Paired mutations in a minibinder against a zinc finger CGNR domain-containing protein

The starting design is a helical minibinder of 94 residues that rests its first and third helices against a zinc finger CGNR domain-containing protein from Actinomycetes. All structures and binding effects described here are computed rather than measured.

Target sequence: MELVLDFLNTVDVEQHADVLDDPVLWQAWLAERGLEPGDPEHVRAVRDGLRGLVGGAAAPPPPGSDVRVEVVDGMARLVAGKVSGAVLAAVSRLVVLGDWERMKICPADECQWAFFDRSRNRSRTWCSMQVCGNREKARAWRERARLS

Starting binder sequence: NDIKRLYEYLIRRLERKFRFAKFLIKFLRKSHHHHHHKFVQEIEDAFKKLFERFYRKYSKKEGQLSPEELLEDYLEYKEKMQEKIDELEELADE

A model of the two together, with the target as the first chain:
Amino acid sequence: MELVLDFLNTVDVEQHADVLDDPVLWQAWLAERGLEPGDPEHVRAVRDGLRGLVGGAAAPPPPGSDVRVEVVDGMARLVAGKVSGAVLAAVSRLVVLGDWERMKICPADECQWAFFDRSRNRSRTWCSMQVCGNREKARAWRERARLS
Amino acid sequence: NDIKRLYEYLIRRLERKFRFAKFLIKFLRKSHHHHHHKFVQEIEDAFKKLFERFYRKYSKKEGQLSPEELLEDYLEYKEKMQEKIDELEELADE
Repeated sequence: MELVLDFLNTVDVEQHADVLDDPVLWQAWLAERGLEPGDPEHVRAVRDGLRGLVGGAAAPPPPGSDVRVEVVDGMARLVAGKVSGAVLAAVSRLVVLGDWERMKICPADECQWAFFDRSRNRSRTWCSMQVCGNREKARAWRERARLS
Repeated sequence: NDIKRLYEYLIRRLERKFRFAKFLIKFLRKSHHHHHHKFVQEIEDAFKKLFERFYRKYSKKEGQLSPEELLEDYLEYKEKMQEKIDELEELADE
């Protein structure tokens, strides 16, 4: 779940930034997760396609990626070293668990942040509701941290 | 300059976690105001402390951190913040 959210949120509409467009950030993003980059055009197509499936801007369906089945500790699982395969394996798991429908994109044009709807009725339609509106409060905390 | 850009990206990631935590805190205070007030306040204080510590550490060591060191520090704070978010989400599910 966290991997899929983090991948969908490599684009940040609020900040007008895209991790996939910045080699320094992309390298750090991959290193944080122990993943290999693969083909950058393929990665972008997978991200944009998945975002379209969960309520983001319309895009072609995500292309597939190779995964393999491994048995580790008596459990079969889908694994991949490349980011696109690892993400699609994680999406496949969400689908099997019935949780894929909880993956959503904030409908606000200036936000578009992906979030996981943990509400009981799966009825939440906004991201963390305050992501768009509480930026000033987070800035004030950051400035206080800088001073202390 | 690359390290500064990486730091700014990582701090924005923590800021989004903080904003989500504030949403959960607001929800819990509205729904469970007297029962959970002290615990919710402790979590909010822990978030502020974690955020301030990460920001201050970078300011003290600017120019002396490698990208790997900065990422390691970030991962520690991210994990601790996520633990607090998980606690808030458990309360919100009650």

Along helix 1, binder Asp2, Leu6 and Tyr9 cover target Val24, Ala28, Val19 and Leu25. Binder Arg5, Arg13, Arg16 and Arg19 form salt bridges with target Asp22, Asp6, Asp12 and Glu14, while binder Phe20 and Phe23 lie against target Ser128. On helix 3, binder Leu71 and Leu75 meet target Glu32, and binder Lys78 pairs with target Glu2, Asp6 and Glu32, close to the like-charged Arg33. Each round mutates the template, meaning the best design so far, and is compared with it.

When Y9W + E15Y is put into the binder, predicted affinity falls sharply. Binder Tyr9 lies against target Val19 and Leu25, whereas binder Glu15 has no steady partner. The variant cannot be placed reliably, so its contacts are unknown. The larger indole may fit the hydrophobic patch poorly, although the two mutations cannot be separated. Neither is kept.

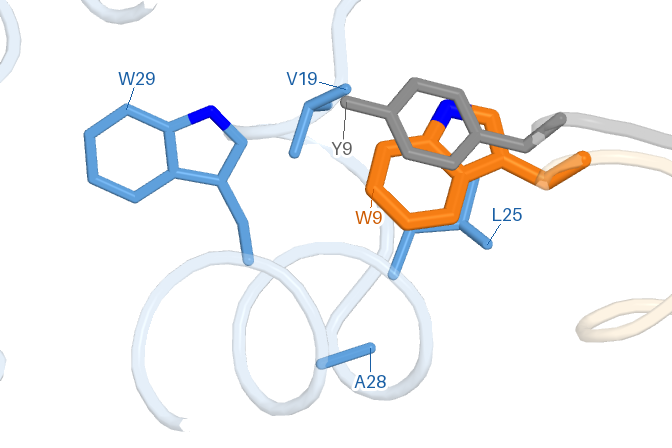
Y9W beside target Val19, Leu25, Ala28 and Trp29, with the old side chain gray, the new one orange and target residues blue. In every panel, a dashed line is a polar contact in that particular model; the text counts only contacts that most of the models share.

Next, E52D + K78E is examined. Predicted binding is greatly diminished, and the template stands. Binder position 52, on helix 2, makes no steady contact in either form. Glu78 loses the salt bridges that Lys78 makes with target Glu2, Asp6 and Glu32. Placing a negative charge opposite this acidic cluster is the likely cause.

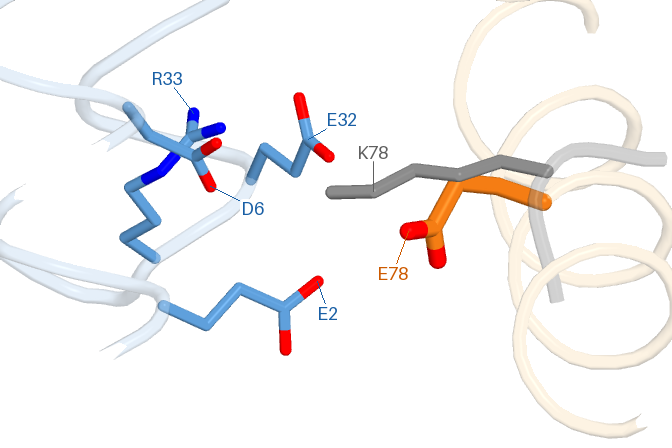
K78E with target Glu2, Asp6, Glu32 and Arg33.

If the binder takes on F18R + F20Y, its engagement with the target will likely be preserved. Binder position 18 has no steady partner before or after. The pose shifts, Tyr20 gives up the contact with target Ser128, and binder Phe23 leaves target Gln130. These contacts appear dispensable, but with no gain the template is unchanged.

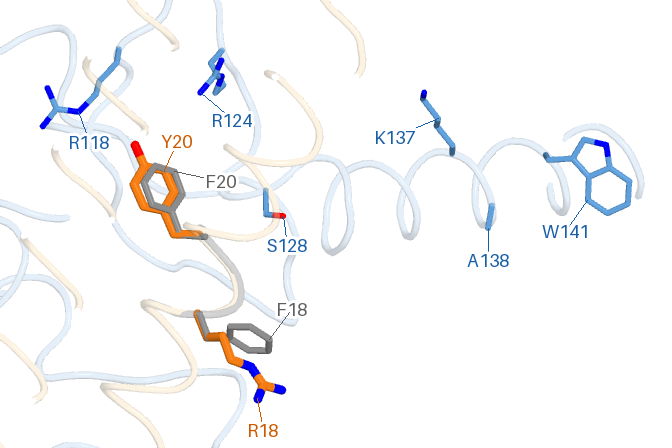
F20Y and F18R with target Arg118, Arg124, Ser128, Lys137, Ala138 and Trp141.

With F18I + K22Q in the binder, predicted affinity holds. Both helix 1 positions go from having no steady partner to touching the target: Ile18 meets Ala138 and Trp141, and Gln22 meets Asn134, Lys137 and Trp141. Binder Glu52 also pairs with target Arg144, while binder Lys78 loses target Asp6. The broader interface brings no net benefit, and the pair is set aside.

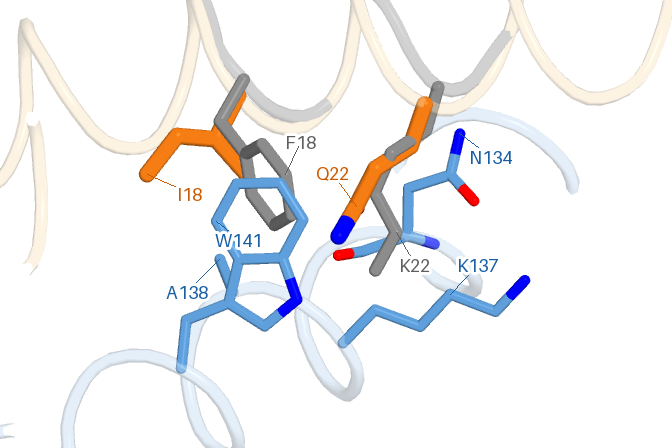
K22Q and F18I with target Asn134, Lys137, Ala138 and Trp141.

The following round examines L71N + D93K. Modelled binding is much diminished, with no dependable placement of the binder. In the retained template, Leu71 rests against target Ala31 and Glu32, and Asp93 has a backbone-mediated hydrogen bond to target Arg120. Asparagine offers less nonpolar surface, and lysine brings positive charge toward an arginine; either could contribute.

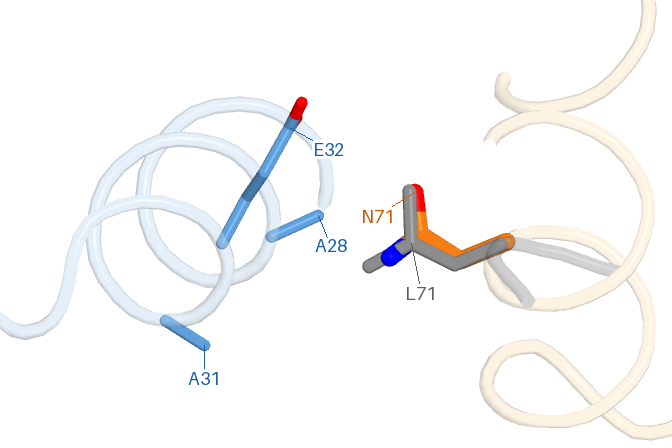
L71N with target Ala28, Ala31 and Glu32.

If the binder acquires F27V + R53E, its engagement will likely be enhanced. Neither position, on helices 1 and 2 respectively, touches the target steadily before or after. Binder Phe23 actually loses target Gln130, and binder Lys78 loses target Asp6, so the contacts do not explain the gain. This variant becomes the template, in which Phe20 has no steady partner and Phe23 only grazes target Arg124.

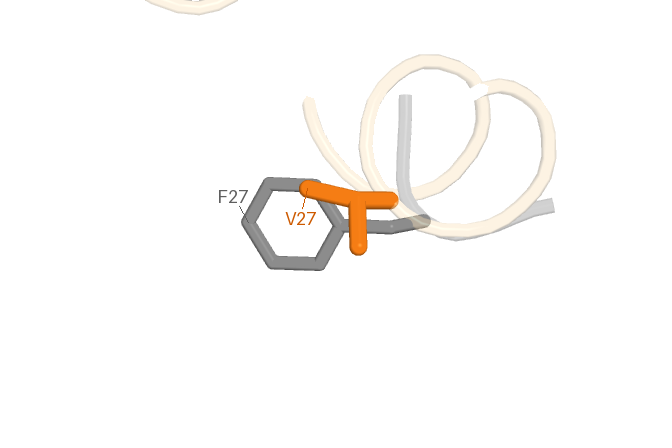
F27V, with no target residue near enough to be drawn.

Putting R5K + Y9K into the new template lowers predicted affinity steeply and leaves the binding mode uncertain. Binder Arg5 lies against target Asp22 and forms a salt bridge with it, a charge pairing that lysine could in principle retain. Replacing the ring of binder Tyr9 with a charged chain beside target Val19 and Leu25 seems the likelier problem. The pair is discarded.

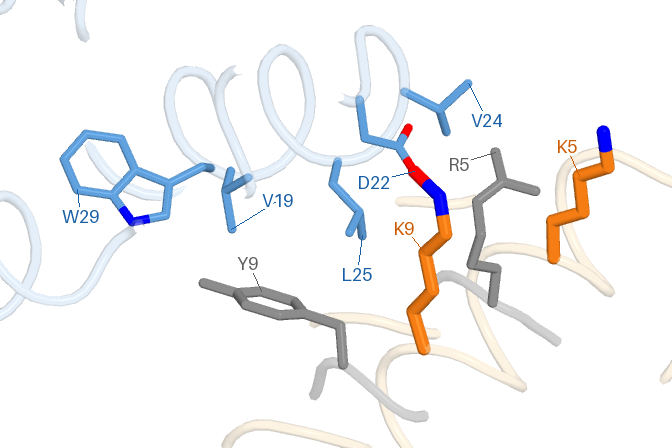
Y9K and R5K with target Val19, Asp22, Val24, Leu25 and Trp29.

Here F23Y + Y74N is examined. Predicted binding is greatly diminished, and the template stays. Binder Tyr23 exchanges a faint contact with target Arg124 for equally faint ones with Ser128, Met129 and Gln130. Asn74 loses the light touch of Tyr74 on target Glu32. The pose shifts, with binder Arg13 moving from target Asp6 to Glu32 and binder Lys78 doing the reverse. The ring at 74 may help to seat helix 3.

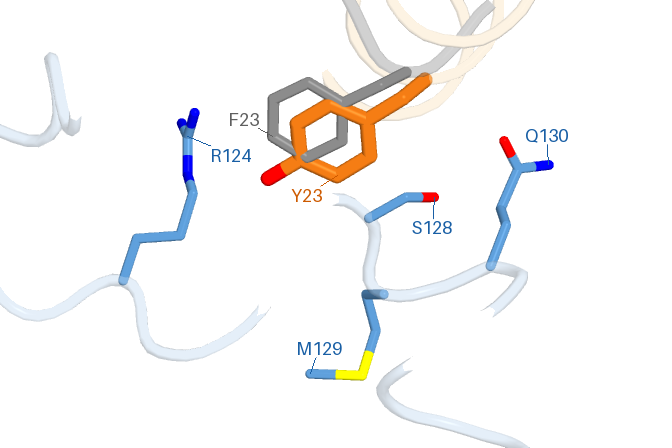
F23Y with target Arg124, Ser128, Met129 and Gln130.

Should the binder take on R13D + F23W, its engagement will likely be severely impaired. Binder Trp23 settles against target Gln130, a fuller contact than Phe23 makes, but Asp13 forfeits the salt bridge to target Asp6. Binder Arg19 also approaches the like-charged target Arg135. Charge reversal beside an acidic partner plausibly accounts for the loss. Neither mutation is adopted.

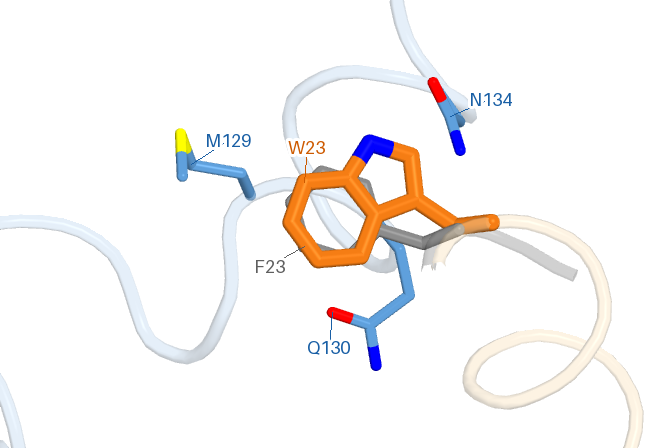
F23W with target Met129, Gln130 and Asn134, the old binder laid onto the new pose.

When D2R + K78L is introduced, predicted affinity falls far, and no reliable complex emerges. In the template, which is kept, Asp2 touches target Val24 and Lys78 pairs with target Glu2 and Glu32. Leucine cannot form those salt bridges, which again suggests a need for charge at 78, though Arg2 may share the responsibility.

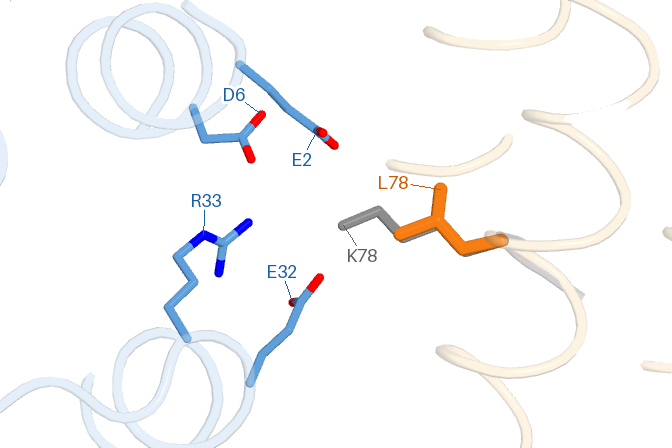
K78L with target Glu2, Asp6, Glu32 and Arg33, the variant laid onto the earlier design's pose.

The next pair examined is F23Y + L71R. Modelled binding is diminished, so the template remains. Binder Tyr23 now lies against target Arg124 and Ser128. Binder Arg71 still touches target Glu32, but forms no salt bridge and loses the contact Leu71 makes with target Ala31. A compact nonpolar side chain may suit this spot better than an opposite charge.

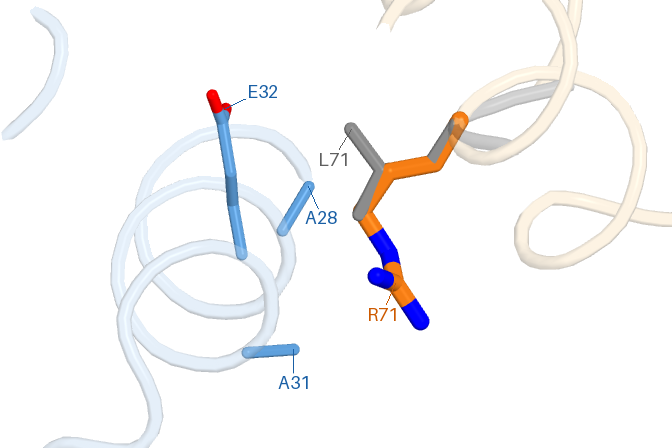
L71R with target Ala28, Ala31 and Glu32, the old binder laid onto the new pose.

If the binder carries R12F + R13D, its engagement will likely be badly impaired. In the template, Arg12 rests against target Gln15 and Arg13 pairs with target Asp6; the variant's position is too uncertain to assign contacts. It removes positive charge from a helix facing acidic residues, and shares R13D with an earlier large loss. It is not carried forward.

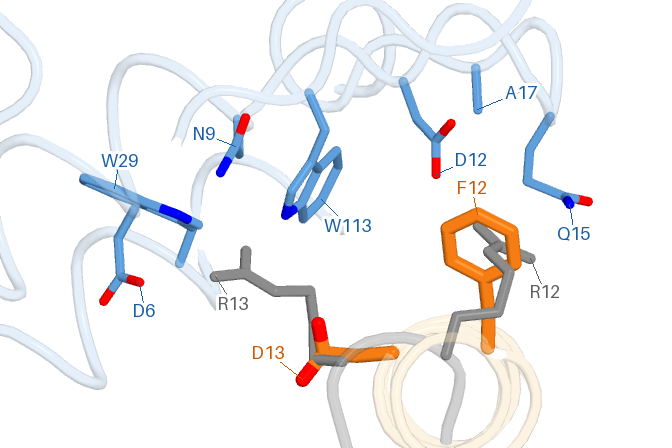
R12F and R13D with target Asp6, Asn9, Asp12, Gln15, Ala17, Trp29 and Trp113.

With F20D + K78R in place, predicted affinity falls. Binder Asp20 gains a salt bridge to target Arg124, and binder Arg78 keeps target Glu32 while trading Glu2 for Asp6. The pose shifts, however, and binder Leu71 loses target Ala31. Conserving the charge at 78 is thus not enough in this pairing, perhaps because helix 3 is displaced. The template is retained.

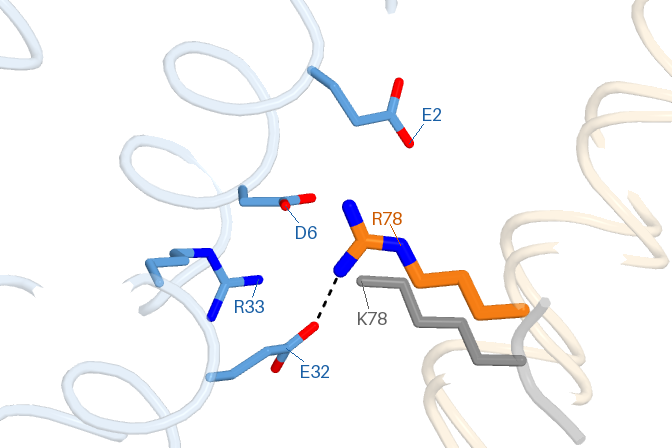
K78R with target Glu2, Asp6, Glu32 and Arg33.

Here R16L + K78N is examined. Predicted binding is diminished, and the pair is dropped. Binder Leu16 keeps the contact with target Trp113 but loses the salt bridges to Asp12 and Glu14. Binder Asn78 merely brushes target Glu32. In the shifted pose, binder Arg12 takes over the pairing with Asp12 and Glu14, which may cushion the loss, though it also nears target Arg142.

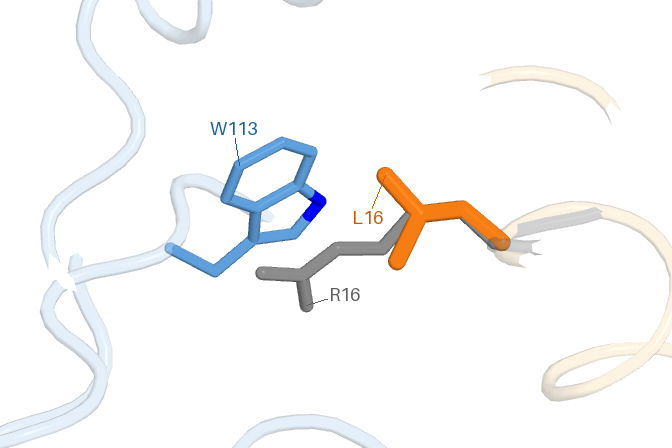
R16L with target Trp113, the old binder laid onto the new pose.

If the binder takes on F23W + Y74F, its engagement will likely be enhanced. Where Phe23 only skims target Arg124, Trp23 lies against target Met129, a flexible nonpolar partner well suited to an indole. Phe74 keeps the ring and its light contact with target Glu32, and binder Arg13 switches from target Asp6 to Glu32. The new packing is a plausible source of the gain, but neither mutation is tested alone. Both enter the template.

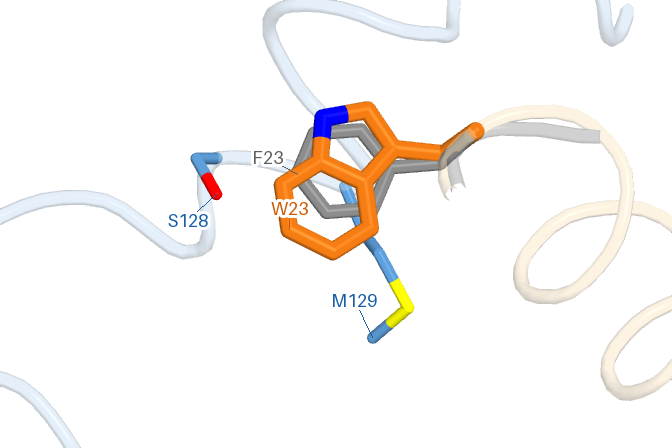
F23W with target Ser128 and Met129, the old binder laid onto the new pose.

When F20E + L75I is put into this template, predicted affinity holds. Binder position 20 remains without a steady partner, and Ile75 rests against target Glu32 as Leu75 does, consistent with their similar size and nonpolar character. Binder Arg13 regains target Asp6, and binder Glu89 touches target Arg118, without net benefit. The template is unchanged.

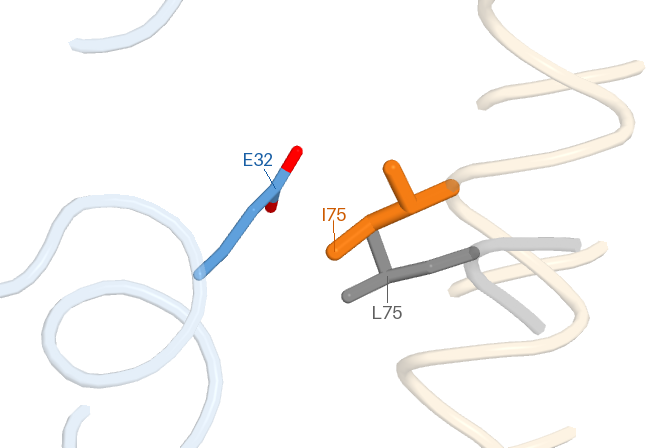
L75I with target Glu32.

Next, F20A + L71Y is examined. Modelled binding is greatly diminished, and the pair is rejected. Binder Ala20 comes into faint contact with target Ser128 and Val131, while binder Tyr71 keeps target Glu32 but exchanges Ala31 for Ala28. The pose shifts, separating binder Arg12 from target Gln15 and binder Arg13 from target Glu32. Since position 20 tolerates other changes, the bulky ring at 71 is the likelier cause.

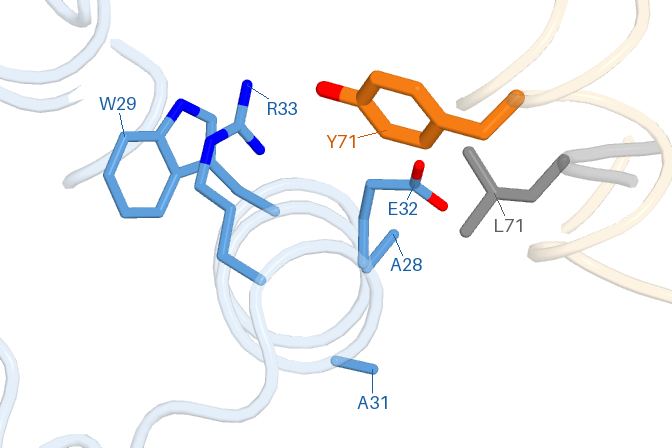
L71Y with target Ala28, Trp29, Ala31, Glu32 and Arg33.

If the binder adopts Y7F + P67L, its engagement will likely be preserved. Binder position 7 has no steady contact in either form, whereas Leu67 on helix 3 reaches target Val24, which Pro67 does not. Binder Phe18 and Phe51 also meet target Trp141 and Arg142, respectively. These additions bring no clear advantage, and the template stays.

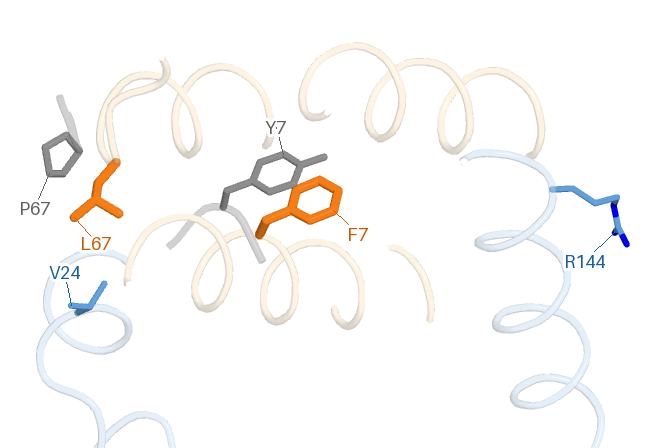
P67L and Y7F with target Val24 and Arg144.

The best design overall is therefore the template carrying F23W + F27V + R53E + Y74F. It is predicted to bind far better than the starting design, and its interface is modelled with confidence.

Final binder sequence: NDIKRLYEYLIRRLERKFRFAKWLIKVLRKSHHHHHHKFVQEIEDAFKKLFEEFYRKYSKKEGQLSPEELLEDFLEYKEKMQEKIDELEELADE

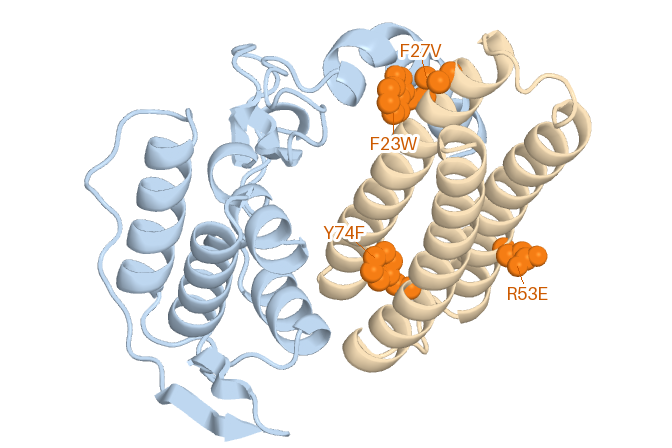
The whole final complex, with the target pale blue, the binder pale orange and the side chains that differ from the start as orange spheres.

Because mutations come in pairs, preferences at single positions remain inferences. The predictions favor a binder that offers positive charge to the target's acidic surface: Arg5 for target Asp22, Arg13 for Glu32 or Asp6, Arg16 for Asp12 and Glu14, Arg19 for Glu14, and Lys78 for Glu2 and Glu32. Every variant that replaces Lys78 fares worse, even with arginine, and those with an acid at 13 or 78 fare far worse.

Alongside these charges, the predictions favor closely fitted nonpolar contacts: binder Leu6 and Tyr9 over target Val19, Leu25 and Ala28, Leu71 against target Ala31 and Glu32, and leucine or isoleucine at 75. They also favor Trp23 against target Met129 together with Phe74, and Val27 together with Glu53 away from the interface. Bulkier, charged or small polar replacements at 9 and 71 are best avoided, as is a small polar residue at 74. Binder positions 18 and 20 appear more permissive, and extra contacts around target Trp141 bring no predicted gain.